Mutations in a minibinder against Sulfobacillus NuoE

A tyrosine on a β-strand marks this site on NADH-quinone oxidoreductase subunit NuoE from Sulfobacillus, the target of a 76-residue helical minibinder. Every structure and binding effect described here was computed rather than measured.

Target sequence: MKPEWKEWAQEAKAEFPKANSALLPLLHRIQRSEGWLSPETLSDVAELLELSPQYVQSVASFYSLYFKQPVGKKVIHVCVGLSCMLAGSDELMHRLEHKLNISQGQTTPDGEYTLLEAECLAACDLAPVAQVNLRYKGRVLPENADQLLNEEVSK

Starting binder: GIEVLFARARRYERRVEELIRQHGGSDELRRRLRRLERELQSIEESADEESEDEVAEKIMDLMLRLMAMIEYIKNQ

Folding the sequences together gives this model.
């Protein structure tokens, strides 16, 4: 457990009186620092906030924003919600898997790409929706899969 | 691009407002929601002056604070 996480936990709890309300911003801040949320990290956060480890793990698993594995430089989320599936997101995912020679949930051997599913990215009228790191892309038709691969990202 | 993030954040604002109406909210909750709404509007108004990644980080941080309000209201 890094010393600065104690301070970050106190800052989050000062903004949100209950520990379960502080969890989301604290997890995000730690992930920005560490790159992903290991089981040890989740256990430390549960200790810091005096929450059950099972509750913390369920929250981290529920939101696609939280990485439960090491990830590549470009993390591509493809929406698999109903609206996006009807608009062709399954074919978009298939094309990305083929182009990258990996399956959903995997990272390319060179560490450049990670390919993940996401539920409901909150933009049904823009389906199919995808995300490269924090950049959302709407109307990404399967034939335009290269848009996601060619997206320039900050370090 | 960035319009999807704004749409998500606006959806969370509406969800918080709805929960306050359903469960009764304190003056503190209403003031916090108004503060976050003004912050989101400010991010939108200055978005042209920053990189897309800088804007996205600000919106993500704000969305997480709105999600925290949802958890707080549901568990009080």
């Amino acid at each position: 457990m890094k010393p600065e996480w104690k301070e970050w936990a106190q800052e989050a709890k000062a903004e949100f009186p209950k520990a379960n309300s502080a969890l989301l911003p604290l997890l995000h801040r730690i992930q920005r620092s560490e790159g992903w949320l290991s089981p040890e990290t989740l256990s430390d956060v549960a200790e810091l906030l005096e929450l059950s480890p099972q509750y913390v793990q369920s929250v981290a698993s529920f939101y696609s924003l939280y990485f439960k594995q090491p990830v590549g430089k470009k993390v591509i989320h493809v929406c698999v919600g109903l609206s996006c599936m009807l608009a062709g997101s399954d074919e978009l995912m298939h094309r990305l898997e083929h182009k990258l020679n990996i399956s959903q949930g995997q990272t390319t051997p060179d560490g450049e790409y990670t390919l993940l599913e996401a539920e409901c990215l909150a933009a049904c009228d823009l389906a199919p929706v995808a995300q490269v790191n924090l950049r959302y892309k709407g109307r990404v038709l399967p034939e335009n899969a290269d848009q996601l691969l060619n997206e320039e990202v900050s370090k | 691009g960035i319009e999807v993030l704004f749409a998500r954040a606006r959806r969370y604002e509406r969800r918080v407002e709805e929960l306050i109406r359903q469960h009764g909210g304190s003056d503190e909750l209403r003031r916090r929601l108004r503060r976050l709404e003004r912050e989101l509007q400010s991010i939108e108004e200055s978005a042209d002056e920053e990189s897309e990644d800088e804007v996205a980080e600000k919106i993500m941080d704000l969305m997480l604070r709105l999600m925290a309000m949802i958890e707080y209201i549901k568990n009080q």

In the starting design, which was the initial running best, binder helix 1 lay against that tyrosine, Y136. Binder helix 3 ran from target R135 and L134, past H28 and L24, to F16 and K18.

With R8E+R11L+Q76E, binding was expected to decrease relative to the running best. Binder R8 had lain against target L121 and hydrogen-bonded to Y136, while binder R11 met target A122 and binder Q76 grazed target K18. The variant could not be placed reliably, leaving its contacts unknown.

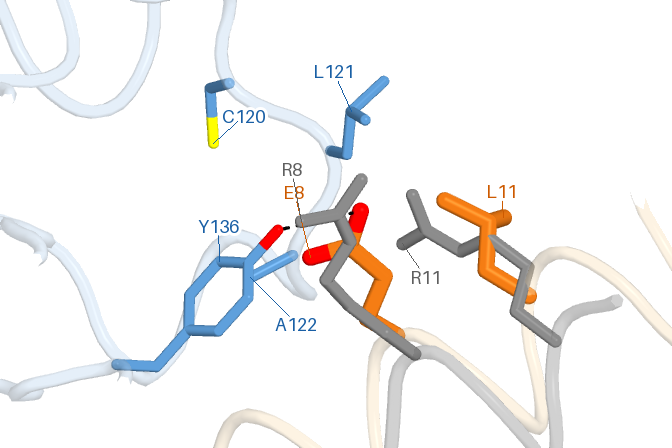
R8E+R11L near target L121, A122 and Y136, with old side chains in gray, new ones in orange and target residues in blue. These views use one predicted model apiece and draw its polar contacts as dashes; the text counts only contacts that most of the models share.

E52Q+A56L+Y72D was a predicted regression from the running best. Binder E52, A56 and Y72 had rested against target R135, L134 and K18, respectively. Removing a negative charge near target E151 may not have offset added bulk at binder position 56 or the lost aromatic ring, but no dependable complex emerged.

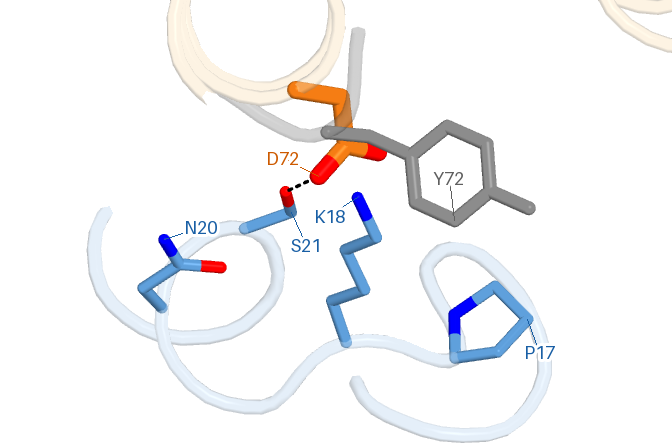
Y72D near target P17, K18, N20 and S21.

Modelled binding with L5F+E52K worsened. Binder L5 had contacted target Y136, and a lysine replacing binder E52 could have been repelled by target R135. The variant's placement was too uncertain to test that idea.

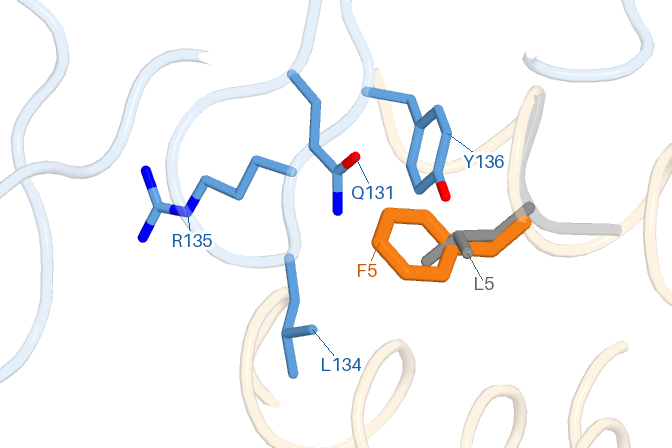
L5F, laid onto the earlier design's pose, near target L134, R135 and Y136.

In silico, the affinity of G1W+R65M declined. Binder G1 had made a backbone hydrogen bond with target Y136, and binder R65 a salt bridge with target E15 while lying against F16. Methionine cannot form that bridge, although without a trustworthy structure neither mutation could be singled out.

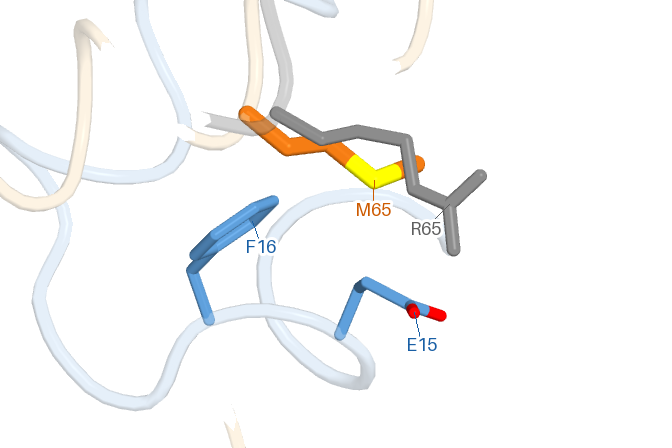
R65M near target E15 and F16.

E57R+R65K+A68D was predicted to be affinity-reducing. Binder E57 and R65 had paired with target R32 and E15, and binder A68 sat against target F16 and S21. The new geometry was unresolved, but reversing one charge and adding another beside an aromatic ring were both plausible costs.

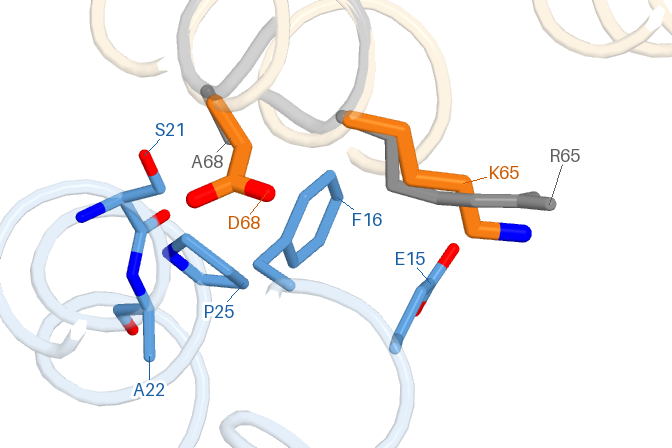
A68D+R65K, laid onto the earlier design's pose, near target E15, F16 and S21.

The computed binding of M60L+R65N underperformed the running best. Binder M60 had spanned target H28 and L134. Asparagine, short and neutral, could not reproduce the salt bridge from binder R65 to target E15, a possible explanation for a variant that found no clear position.

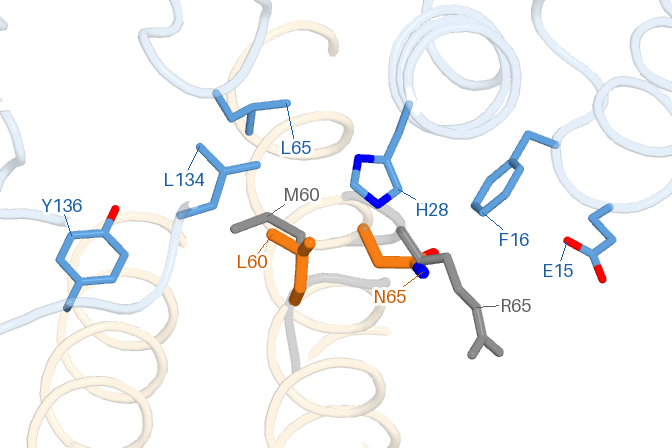
M60L+R65N near target E15, F16, H28 and L134.

For E3D+E57Q, binding was expected to decrease. Binder E3 had only brushed target L126, whereas binder E57 formed a salt bridge with target R32. Losing that charge seemed the likelier cost, though the new contacts could not be established. The starting design remained the running best.

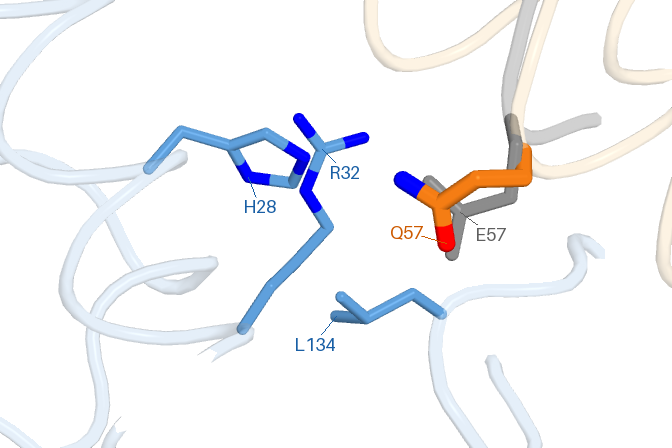
E57Q near target H28, R32 and L134.

V4M+A7R was a predicted improvement and became the running best. Binder V4 had contacted target Y136, and the longer, flexible methionine also reached A123 and L126. Binder R7 made no lasting contact, suggesting that wider nonpolar coverage helped, though the mutations were not separated. Elsewhere, binder S51 and E57 gained hydrogen bonds to target S154 and H28.

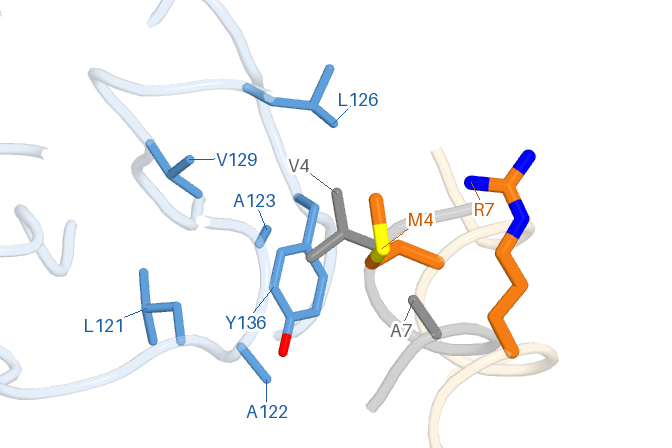
V4M+A7R near target A122, A123, L126 and Y136.

Modelled binding with R8E+L64V improved, and both mutations were kept. The smaller binder V64 retained target L24 and H28 and exchanged L65 for P25, while binder M67 and A68 gained target L65 and L24. Binder E8 lost the arginine's hydrogen bond to target Y136. Closer seating of helix 3 may have outweighed that loss.

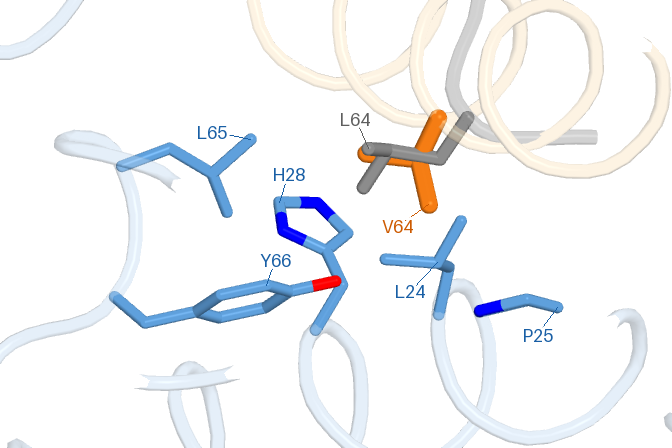
L64V near target L24, P25, H28 and L65.

In silico, the affinity of R35K+E57R+V64I declined steeply. Binder R35 had no steady partner, but binder E57 had paired with target R32, and binder V64 fitted against target L24, P25 and H28. Charge repulsion or renewed bulk could have been responsible; no reliable structure distinguished them.

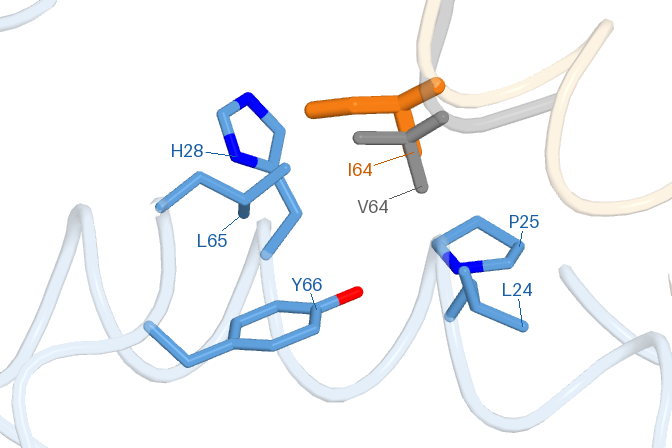
V64I near target L24, P25 and H28.

R35K+M60E+E71V was predicted to be affinity-enhancing and was carried forward. Binder E60 kept the methionine's contacts and added a hydrogen bond to target H28. Binder V71 gave up a hydrogen bond to target Y63 but nestled against N20 and S21 as well as L24. Binder K35 stayed unengaged, while binder R32 and N75 gained hydrogen bonds with target E15 and K18. A polar partner for the histidine and a compact group beside the leucine may both have helped.

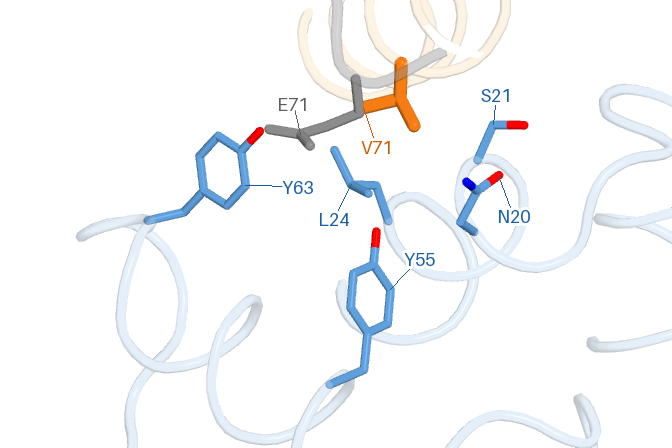
E71V near target N20, S21, L24 and Y63.

The computed binding of A56I+M69P fell far short of the running best. Binder A56 had contacted target L134, and binder M69 target F16. The variant had no credible placement, but proline may have distorted helix 3, and isoleucine may have crowded a space suited to alanine.

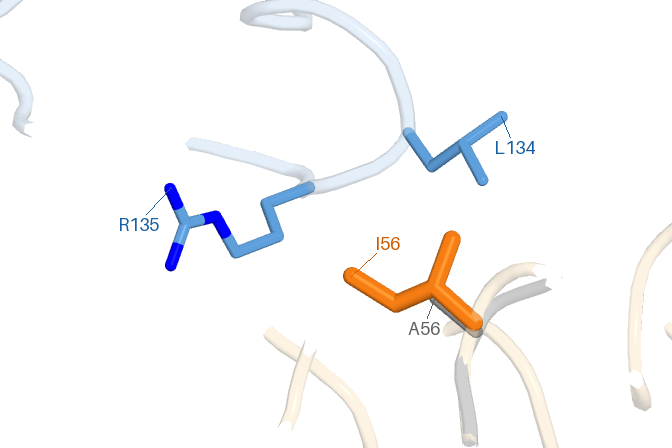
A56I, laid onto the earlier design's pose, near target L134 and R135.

With R11K+R32K+N75H, binding was expected to stay about level, and the running best was retained. Binder K32 and H75 preserved the backbone-mediated hydrogen bonds with target E15 and K18. Binder K11 gained one to the backbone of target A122, perhaps offsetting packing lost at target F16 and L134.

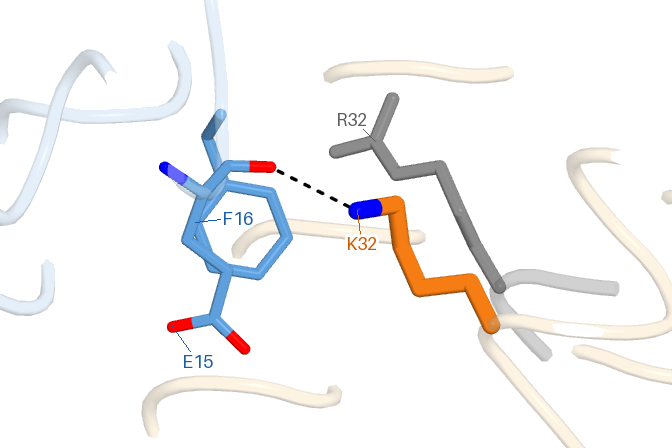
Binder R32K near target E15 and F16.

M69K+N75R was a large predicted regression. Binder M69 had covered target F16, and binder N75 had made a backbone hydrogen bond with target K18. Positive charges might be unwelcome beside that ring and that lysine, but the variant's contacts remained undetermined.

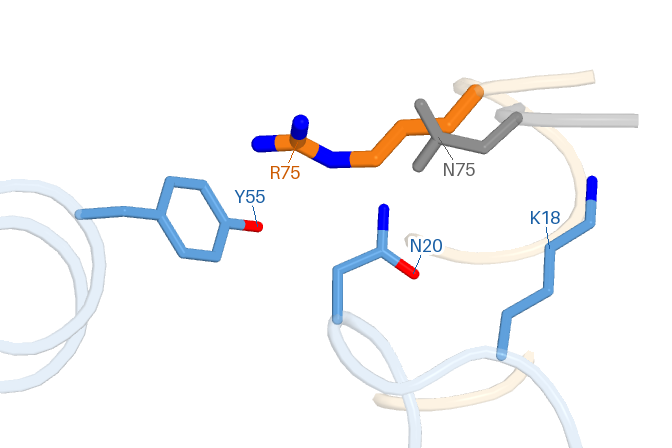
N75R, laid onto the earlier design's pose, near target K18, N20 and Y55.

Modelled binding with L5A+R11L+Q76E improved, giving a new running best. Binder L11 settled on target A122, which arginine had only skimmed, a plausible nonpolar match. Binder A5 kept target Y136 but released L134, binder M4 gained target G138, and binder E76 stayed peripheral. R8E+R11L+Q76E, unfavorable in the starting design, was now present in full, suggesting that its effect depended on the surrounding sequence.

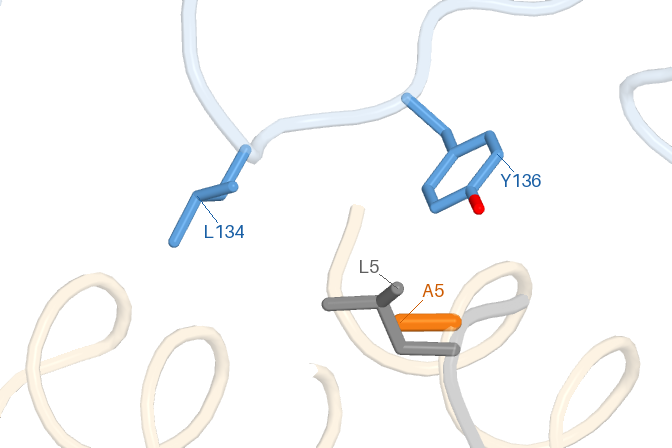
L5A near target L134 and Y136.

In silico, the affinity of A5F+D53L+R65Y declined sharply. Binder F5 still met target Y136, but binder L53 lost the salt bridge to target R135 and the hydrogen bond to S154. Binder Y65 offered target E15 a hydrogen bond in place of a salt bridge. The lost charge pairs probably contributed.

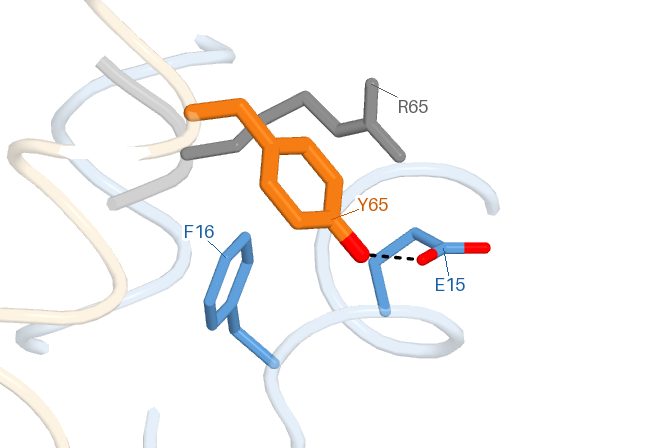
R65Y near target E15 and F16.

M4F+E8D was predicted to be strongly affinity-reducing. Binder F4 kept most of the methionine's contacts but missed target V129. Binder E8 had by now engaged target A122 and hydrogen-bonded to Y136; the shorter aspartate held only Y136. Binder A5 and A56 also lost their packing, so the rigid ring or shortened acid may have shifted the binder.

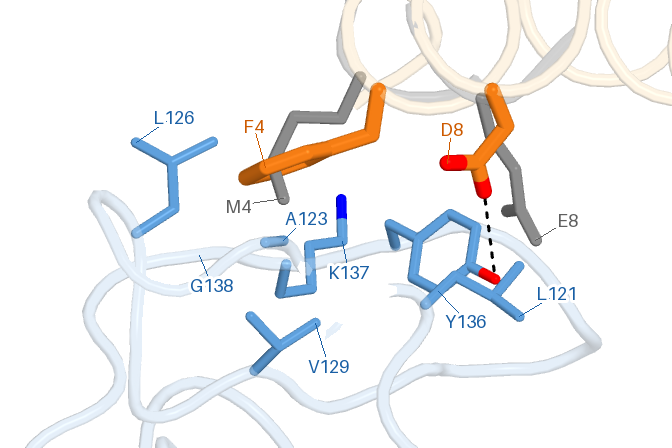
M4F+E8D near target L126, V129, Y136 and G138.

The computed binding of R32I+M63I+K74E underperformed the running best. Binder I32 exchanged a hydrogen bond to the backbone of target E15 for contact with F16, while binder positions 63 and 74 remained largely unengaged. Binder E39 approached the like-charged target E15, and binder N75 lost its bond to target K18, either of which may have added to the cost.

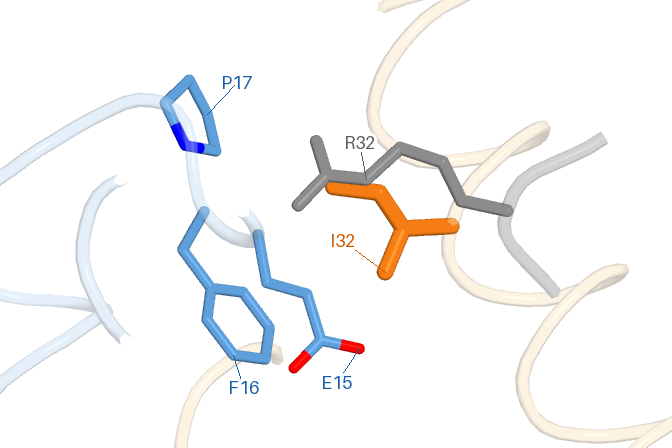
Binder R32I near target E15, F16 and P17.

For L36T+E52N+R65K, binding was expected to decrease greatly. Binder positions 36 and 52 had little contact before or after, and binder K65 preserved the interactions with target E15 and F16. Binder A5, A56 and M69 lost their packing, but the contacts at the mutated positions did not explain so large a drop.

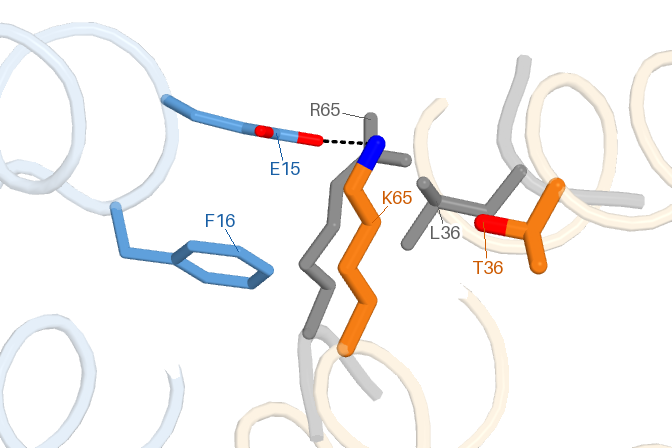
R65K+L36T near target E15 and F16.

The best design overall carried V4M+L5A+A7R+R8E+R11L+R35K+M60E+L64V+E71V+Q76E. It had a confidently modelled interface and was predicted to bind far better than the starting design.

Final binder: GIEMAFREARLYERRVEELIRQHGGSDELRRRLRKLERELQSIEESADEESEDEVAEKIEDLMVRLMAMIVYIKNE

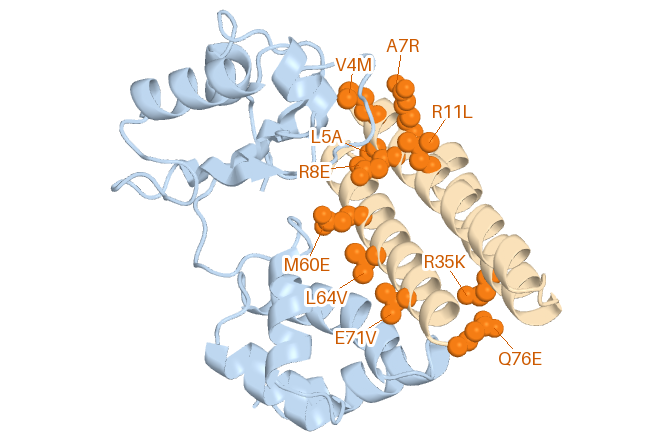
The whole final complex, with the target in pale blue, the binder in pale orange and side chains that differ from the start as orange spheres.

On binder helix 1, the predictions favored a flexible methionine at position 4, reaching across target L126, V129 and Y136 to G138. It was accompanied by binder G1, a small A5 and a hydrogen-bonding E8 at target Y136, with binder L11 on target A122 and binder R7 paired with target D125.

On binder helix 3, they favored compact nonpolar residues: A56 against target L134, V64 against target L24, P25 and H28, and A68 and V71 around target S21. Binder M67 and M69 covered target Y63 and F16. The preferred polar partners were binder D53 for target R135, binder E60 for target H28 and binder R65 for target E15, whose backbone accepted arginine or lysine from binder position 32.

The predictions argued against replacing binder E52, D53, E57 or R65, enlarging positions 56 or 64, placing phenylalanine at 4 or 5, and putting aspartate at 68 or proline or lysine at 69. Each of these changes came with other mutations, so the preferences at single positions remain inferences.